A methionine stands on one helix of this target, offering a flexible, greasy side chain beside a strand that a binder can pair with. The target is a STAS domain-containing protein from Georgenia, and the sequence shown may be one domain of it. The binder is a 94-residue minibinder.

Target sequence: MLNFNVRMDDPIGTTRVQVAGMLDVHNATEFSHMVHQVSEAAGTRACYDFTELDVVDSAGWAAVRTFVRDAQEYGGDVRPPANA
Starting binder sequence: MKILELEINIVLPKKKDEKLPIELVIEAEVDGDSEAIAKEIKKLIEDALKEEGIEVEVEVSPLEDKNNFEVKVKAKFKKGVVAVIIQRLSYSDN

A model of the two together, with the target as the first chain:
């Protein structure tokens, strides 16, 4: 199960996105859809914190790596899972 | 309406099941009449999702602090639901 926590401080503040829980082949596609939706809405002012993600298989890692690569292209900041 | 801080918690189901709803819990800290602002946020979310044809259930609950409230949104899983909500709340300026 995945939990997304999105915090927005006042109209011009930075959006912070934290994702926690277990990431595997069963939810990797939904994880990717959700983080891309959030990134489209939050724009370049978002920071992503994946340190509480428990990535258990290659599908989960592929989803994380893909999003990190995409975020780097538009200047987003991503903190990777702790068990990397 | 002055929103000082928003926190949105989104819980994704463990298994892919299109019939299970997405549940969002929004906690807001506001400056002003929190009851009136909560009603505005509820209407904003309902209107935004209605435009997308998404069935939604929105419930507003006060929190311990008079300036804080919780909005629970329960909607069918559909592409774009979360993005629509975040976009509308980010650009809400009265």
């Amino acid at each position: 199960m995945l939990n997304f926590n999105v915090r927005m401080d006042d109209p011009i503040g930075t959006t912070r996105v934290q994702v926690a829980g277990m990431l595997d082949v069963h939810n990797a596609t939904e994880f990717s859809h959700m983080v891309h939706q959030v990134s489209e809405a939050a724009g370049t002012r978002a920071c992503y914190d994946f340190t509480e993600l428990d990535v258990v298989d290659s599908a989960g890692w592929a989803a994380v790596r893909t999003f990190v690569r995409d975020a780097q292209e538009y200047g987003g900041d991503v903190r990777p899972p702790a068990n990397a | 309406m002055k929103i000082l801080e928003l926190e949105i918690n989104i819980v994704l189901p463990k298994k892919k099941d299109e019939k299970l709803p997405i549940e969002l819990v929004i906690e807001a800290e506001v400056d002003g009449d929190s009851e009136a602002i909560a009603k505005e946020i509820k209407k904003l979310i309902e209107d935004a999702l209605k435009e997308e044809g998404i069935e939604v259930e929105v419930e507003v609950s006060p929190l311990e602090d008079k300036n804080n409230f919780e909005v629970k949104v329960k909607a069918k899983f559909k592409k774009g639901v979360v993005a629509v909500i975040i976009q509308r709340l980010s650009y809400s300026d009265n």

Structures and outcomes alike are computed: each effect is a structure prediction model's judgement of the interface, and no experiment has confirmed any of them.

The methionine is the target's M34. In the starting design, binder residues I10, L12 and V82 pack against it. I10 and L12 lie on the binder's first strand, which pairs backbone to backbone with the target: L4 with D10, L6 with M8, I8 with V6, I10 with F4, L12 with L2. Along the same strand, E5 forms a salt bridge with R7 but sits near the like-charged D9, while E7 and N9 hydrogen-bond to N5. The binder's second helix adds A83 against Q37 and I86 against M8, V38 and A41. F77, on its fourth strand, packs on E30.

This design is the first reference. A variant replaces it only when predicted to do better.

### Trial 1: I10V + L12A + F77Y

Logged: I10V + L12A + F77Y. Predicted affinity for the target: worsened. The reference stays. I10 and L12 both pack on the target's F4 and M34, and F77 lies on E30. The model settles on no dependable pose for the variant, so its new contacts can't be read. Valine and alanine are smaller than the residues they replace, which probably leaves less greasy surface for F4 and M34.

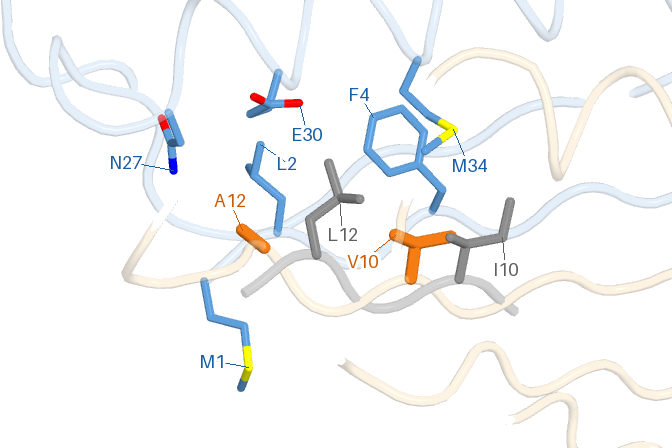
I10V and L12A laid onto the earlier design's pose, near the target's F4, E30 and M34, with old side chains gray, new ones orange and target residues blue. In every panel, a dashed line is a polar contact in that particular model; the description keeps to bonds found in a majority of the models.

### Trial 2: L4M + L6H + A83E

Entry note: the L4M + L6H + A83E variant is predicted to bind the target far less tightly than the reference, which stays in place. L4 and L6 pair with the backbones of D10 and M8, L6 also packs on M8's side chain, and A83 rests on Q37 from the second helix. No trustworthy pose shows what replaces these contacts. Histidine is more polar than leucine, so it is likely a poorer match for M8.

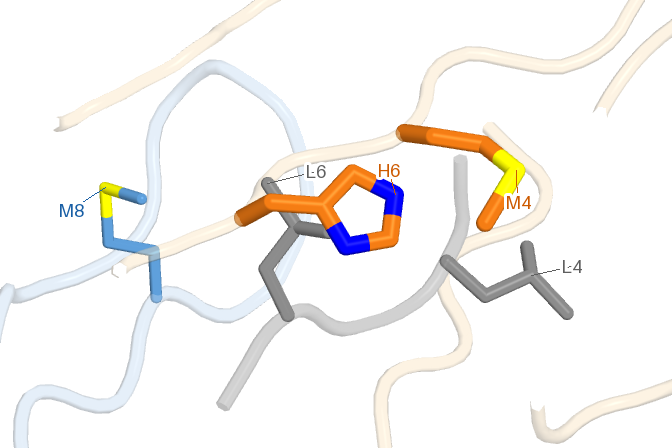
L4M and L6H laid onto the earlier design's pose, with the target's M8.

### Trial 3: I8V + A83L

If I8V + A83L is engineered into this binder, the target is expected to find it a looser partner. The reference is kept. Here the pose is readable: V8 keeps the backbone pairing with V6, and L83 still packs on Q37 while reaching A41 as well. But I86, nearby on the same helix, loses M8. Leucine's extra bulk at position 83 may crowd I86, though the two mutations can't be separated.

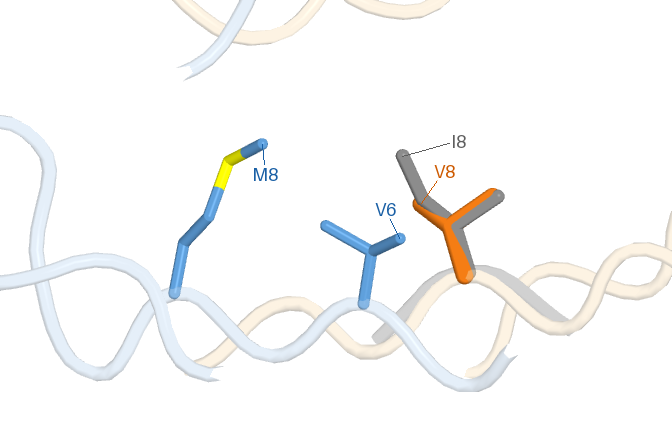
I8V beside the target's V6 and M8.

### Trial 4: L4S + L12F

Grafting L4S + L12F onto the reference is predicted to loosen its grip on the target, so nothing is carried forward. L4 contributes a backbone bond to D10. L12, near the other end of the pairing, bonds to L2's backbone and packs on F4, E30 and M34. The variant's pose is too uncertain to interpret. Phenylalanine's larger, stiffer ring may not fit where leucine did.

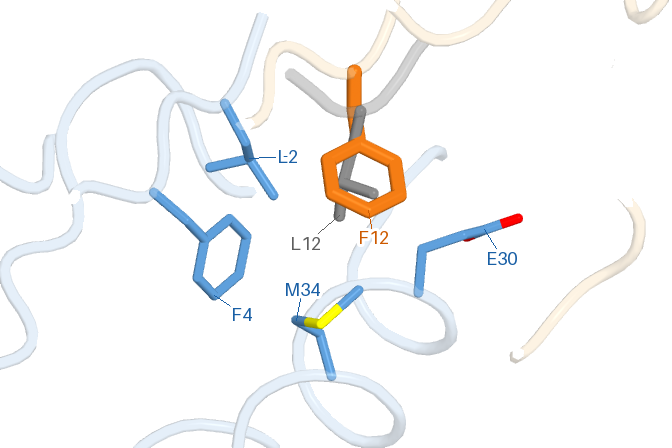
L12F near the target's L2, F4, E30 and M34.

### Trial 5: E7Y + I86N

Logged: E7Y + I86N. Predicted affinity for the target: much worsened. The reference stands. E7 hydrogen-bonds to N5 and packs on N5 and R7, while I86 covers M8, V38 and A41 from the second helix. The model can't place the variant reliably. Asparagine's polar side chain is probably a bad exchange for isoleucine against such greasy neighbors.

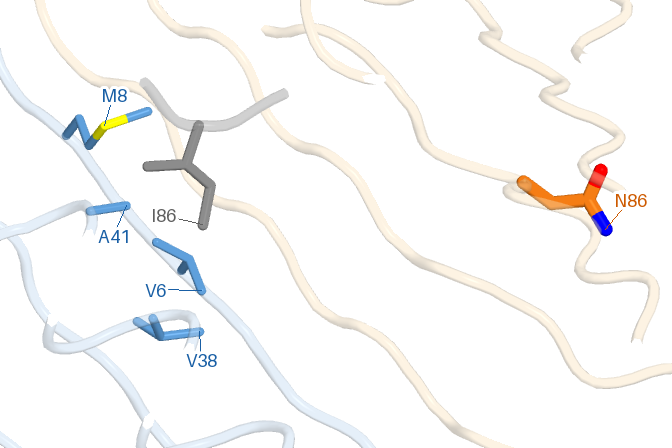
I86N laid onto the earlier design's pose, among the target's M8, V38 and A41.

### Trial 6: E5K + I8M

Entry note: the E5K + I8M variant is predicted to bind the target more tightly than the reference, and becomes the new one. K5 gives up E5's salt bridge with R7 and packs on D9 instead. M8 keeps the backbone pairing with V6. Elsewhere, A83's backbone gains a hydrogen bond to Q37, and L12 loses M34. Lysine's positive charge likely suits D9 better than glutamate's negative one, but the trial doesn't show how much each mutation contributes.

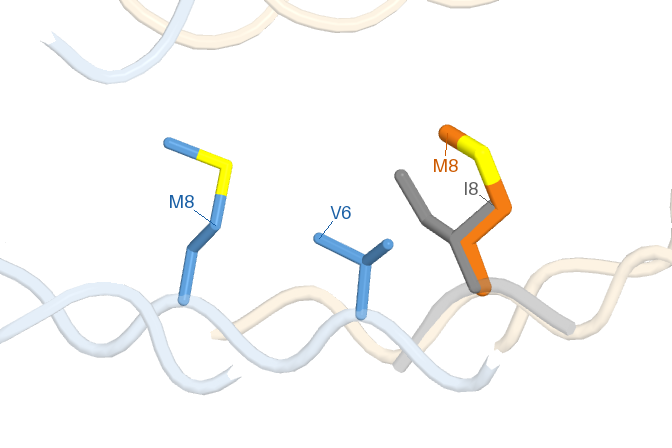
I8M beside the target's V6 and M8.

### Trial 7: I10N + V11L

If I10N + V11L is engineered into this binder, the target is expected to find it a much looser partner. The reference is unchanged. N10 keeps its backbone bond to F4 but no longer packs on that residue. L11 leaves M1 for F4 and M34. Around them, L12 loses its backbone pairing with L2, E7 its hydrogen bond to N5, and F77 its contact with E30. Polar asparagine is likely a poor partner for F4's aromatic ring.

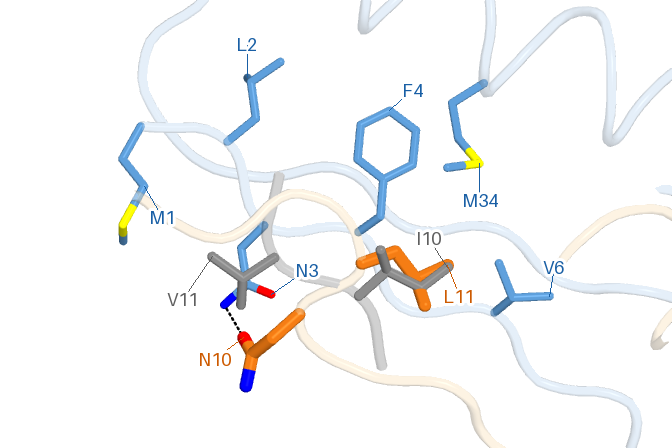
I10N and V11L near the target's M1, F4 and M34.

### Trial 8: L6F + K79L + I85W

Grafting L6F + K79L + I85W onto the reference is predicted to loosen its grip on the target severely, and the reference remains. L6 pairs with and packs on M8. K79, on the second helix, only grazes Q37, and I85 on that helix has no steady target contact. With no reliable pose, the contacts don't explain the drop. Tryptophan's bulk at position 85 may disturb the binder itself.

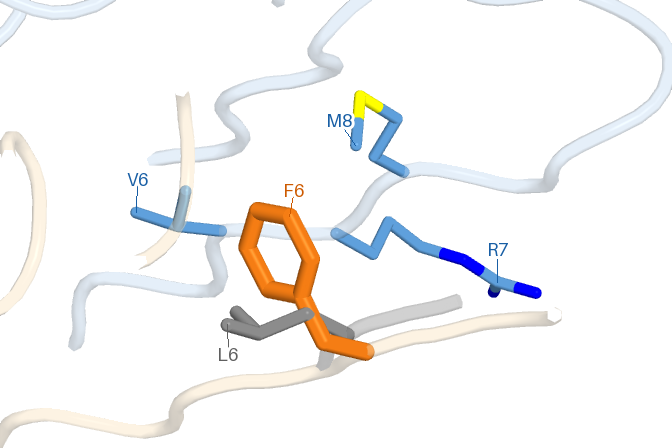
L6F near the target's V6, R7 and M8.

### Trial 9: L6Y + M8N + S90L

Logged: L6Y + M8N + S90L. Predicted affinity for the target: much worsened. The reference holds. Binder L6 and M8 pair with the backbones of the target's M8 and V6, and S90, late in the second helix, lightly brushes the target's M8. The variant's arrangement can't be trusted. Tyrosine's hydroxyl may be unwelcome where leucine packed on the target's methionine.

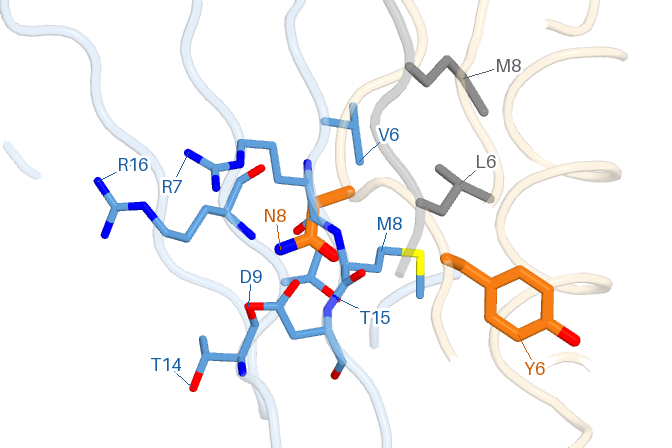
L6Y and M8N laid onto the earlier design's pose, near the target's V6, R7 and M8.

### Trial 10: N9L + L12Y + Q87R

Entry note: the N9L + L12Y + Q87R variant is predicted to bind the target far less tightly than the reference, which is retained. N9 hydrogen-bonds to N5, L12 packs on L2, F4 and E30, and Q87 leans on A41 from the second helix. The new pose is unclear. Leucine's side chain cannot hydrogen-bond to N5 as asparagine does, one likely cost among three mutations.

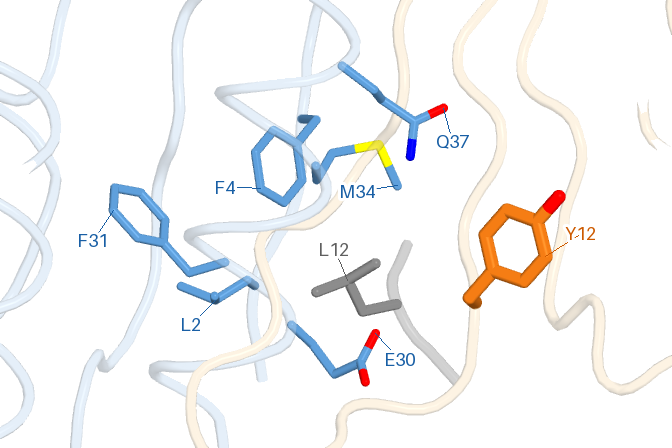
L12Y laid onto the earlier design's pose, near the target's L2, F4 and E30.

### Trial 11: K2Y + L6R + L12I

If K2Y + L6R + L12I is engineered into this binder, the target is expected to find it a far looser partner. The reference doesn't move. K2, at the start of the first strand, has no steady contact, while L6 packs on M8 and L12 on L2, F4 and E30. No firm pose emerges. Arginine's charge is probably ill suited to the greasy contact with M8.

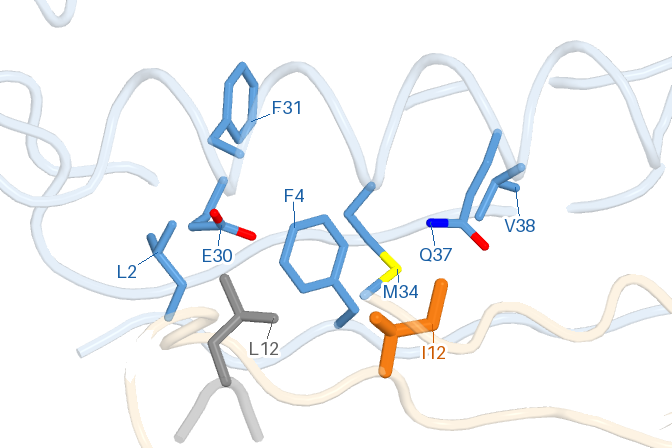
L12I laid onto the earlier design's pose, near the target's L2, F4 and E30.

### Trial 12: L6F + F77Y

Grafting L6F + F77Y onto the reference is predicted to improve its grip on the target, and both mutations are carried forward. F6 keeps the backbone pairing with M8 and the packing on it. Y77 still packs on E30 and adds a hydrogen bond to it, while I86 loses M8. The tyrosine's hydroxyl plausibly gives polar E30 a better partner, though this pair doesn't show which mutation matters more.

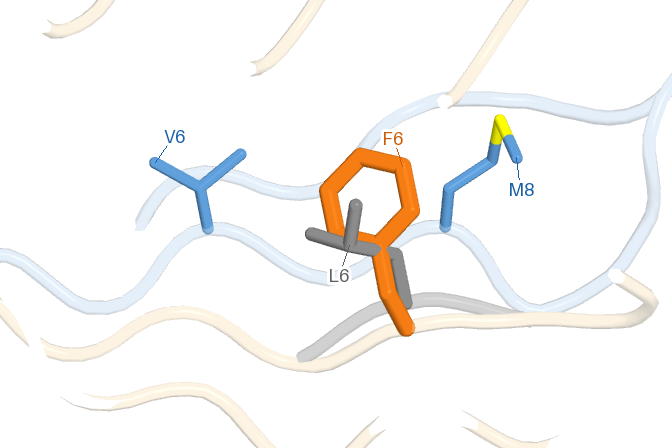
L6F beside the target's V6 and M8.

### Trial 13: F6I + Y77D + I86N

Logged: F6I + Y77D + I86N. Predicted affinity for the target: much worsened. The reference stays. F6 packs on M8, Y77 bonds to E30, and I86 covers V38 and A41. The model offers no pose solid enough to compare. Aspartate would bring a second negative charge near E30, a likely source of repulsion.

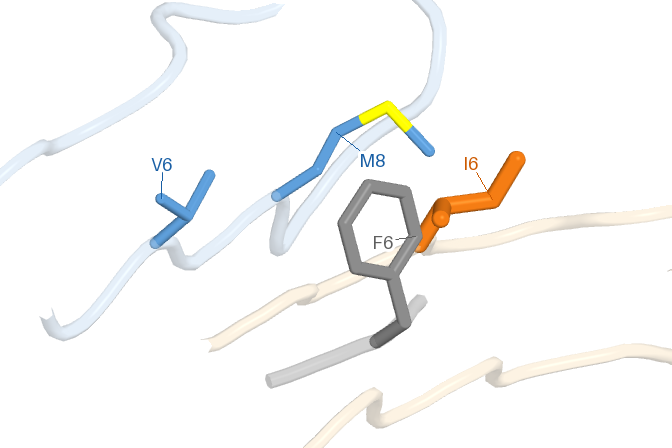
F6I laid onto the earlier design's pose, with the target's V6 and M8.

### Trial 14: L44S + F69I + K79L

Entry note: the L44S + F69I + K79L variant is predicted to bind the target far less tightly than the reference, which is kept. L44, on the first helix, and F69, on the fourth strand, touch nothing on the target before or after. L79 just reaches H33 and Q37. F6 and M8 gain contact with V6, and I10 with M34, but V81, V82 and A83 lose their backbone hydrogen bonds to Q37, a loss that may outweigh the gains.

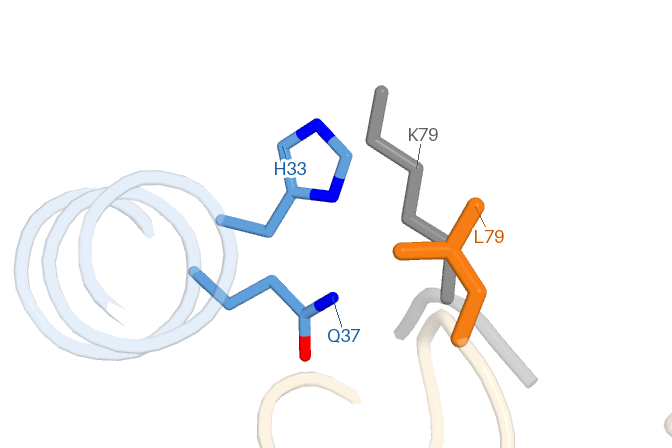
K79L near the target's H33 and Q37.

### Trial 15: F69I + K79L

If F69I + K79L is engineered into this binder, the target is expected to find it a looser partner, so the reference stays. L79 packs on H33, but Y77 loses its hydrogen bond to E30, and V81 and V82 lose theirs to Q37. The drop is smaller than in the previous trial, which differs only by L44S. That serine is therefore harmful in the model, perhaps because a polar residue weakens the binder's own packing.

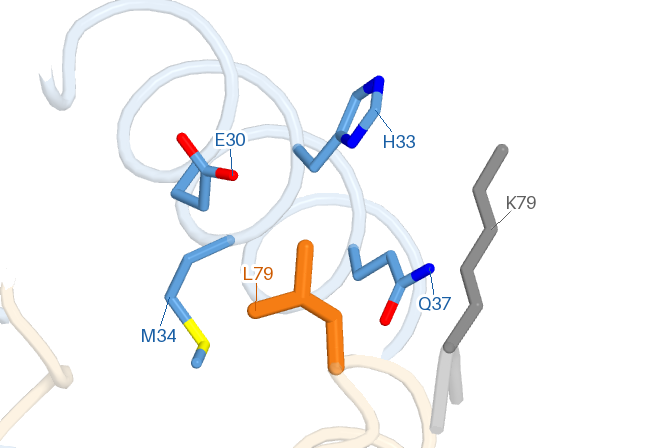
K79L near the target's E30, H33, M34 and Q37.

### Trial 16: F69I + Y77F + K79L

Grafting F69I + Y77F + K79L onto the reference is predicted to improve its grip on the target, and the variant becomes the reference. L79 now packs on H33, M34 and Q37, K2 reaches P11, and F6 adds V6 and R7. F77 has no steady contact, V81 and V82 lose their bonds to Q37, and V82 also leaves M34. Only Y77F separates this variant from the previous trial, so it turns the result around on this background. Why losing the hydroxyl helps, the contacts don't say.

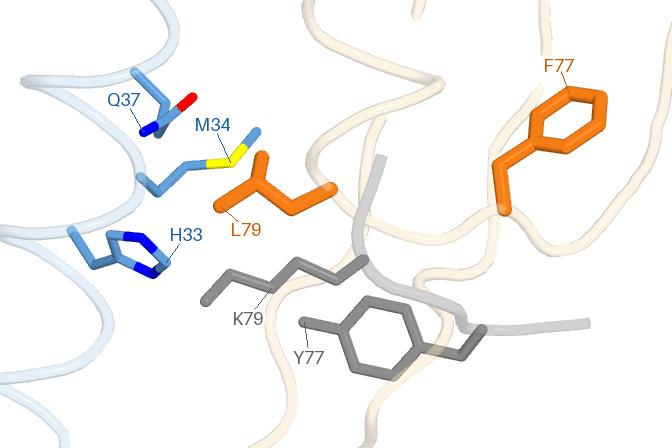
K79L and Y77F near the target's H33, M34 and Q37, with the old binder laid onto the new pose.

### Trial 17: K2Q + L20W

Logged: K2Q + L20W. Predicted affinity for the target: much worsened. The reference stays. Q2 loses P11, and W20, on the second strand, loses M34. F6 also leaves V6 and R7, and L12 leaves L2, while V82 regains M34 and A83 regains Q37. Tryptophan may simply be too large for leucine's place.

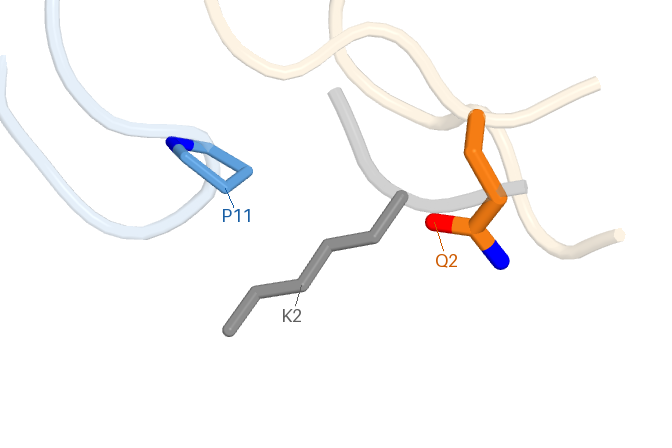
K2Q near the target's P11.

### Trial 18: I3L + I10V

Entry note: the I3L + I10V variant is predicted to bind the target far less tightly than the reference, which remains. I3 only skims M8 and P11, while I10 pairs with F4 and packs on F4 and M34. The pose is not dependable. Valine is smaller than isoleucine and probably covers those two residues less well.

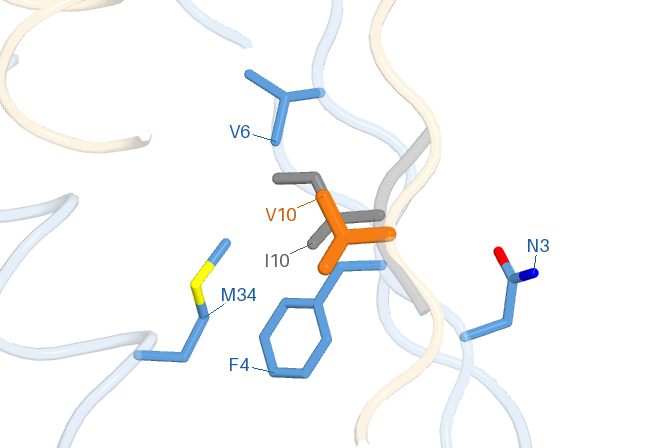
I10V near the target's F4, V6 and M34.

### Trial 19: N9M + L79D

If N9M + L79D is engineered into this binder, the target is expected to find it a much looser partner. The reference stands. N9 hydrogen-bonds to N5, and L79 packs on H33, M34 and Q37. The variant's contacts can't be read with confidence. Aspartate's charge is likely a poor match for greasy M34.

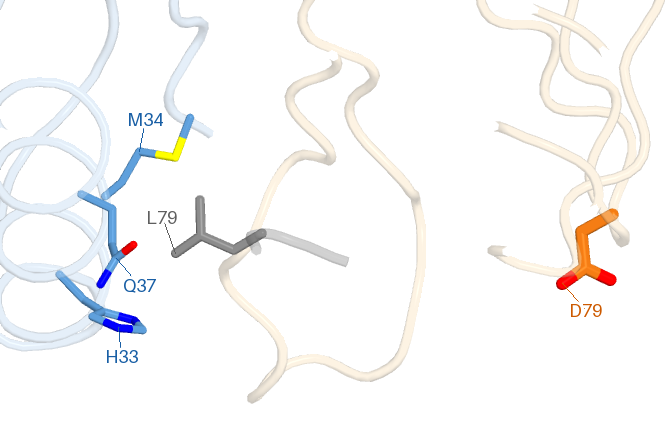
L79D laid onto the earlier design's pose, near the target's H33, M34 and Q37.

### The best design

The overall best is the variant from trial 16. It differs from the start by E5K + L6F + I8M + F69I + K79L, with position 77 back to phenylalanine, and is predicted to bind far better than the starting design.

Best binder sequence: MKILKFEMNIVLPKKKDEKLPIELVIEAEVDGDSEAIAKEIKKLIEDALKEEGIEVEVEVSPLEDKNNIEVKVKAKFKLGVVAVIIQRLSYSDN

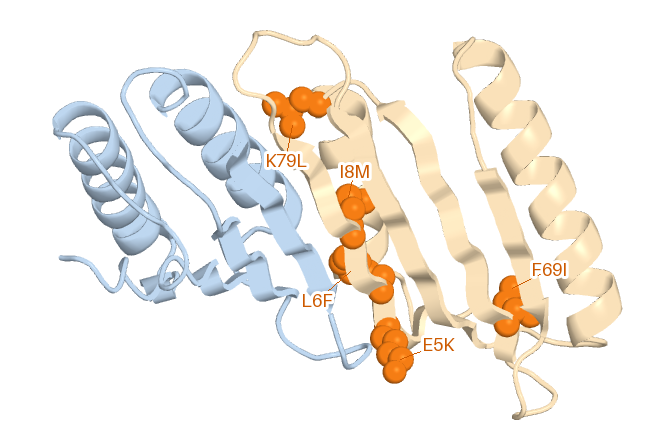
The whole final complex, target pale blue and binder pale orange, with side chains that differ from the start as orange spheres.

### What this target wants from a binder

The predictions favor a first strand that pairs with the target's edge from L2 to M8. On it, keep leucine at 12 and isoleucine at 10, the greasy cover for F4 and, at 10, M34. Every substitute tried at either position lost ground, though always alongside other mutations. Position 6 favors phenylalanine over M8, V6 and R7; histidine, tyrosine, arginine and isoleucine all appeared in losing combinations. Methionine at 8 and lysine at 5, near D9, arrived together, so their credit is shared.

Polar side chains belong at 7 and 9, where glutamate and asparagine hydrogen-bond to N5. On the second helix, position 79 favors leucine against H33, M34 and Q37, but its benefit depended on phenylalanine at 77. Keep isoleucine at 86, since both combinations with asparagine there fell far. Near the helix's end, S90 bonds to T15 and Y91 to the backbone of A42 and T44; Y91 was never varied.

What to avoid, with the doubt that combined mutations leave: polar or charged residues facing M8, F4 or M34, added bulk at 83, and changes such as L44S that never touch the target yet still cost predicted binding.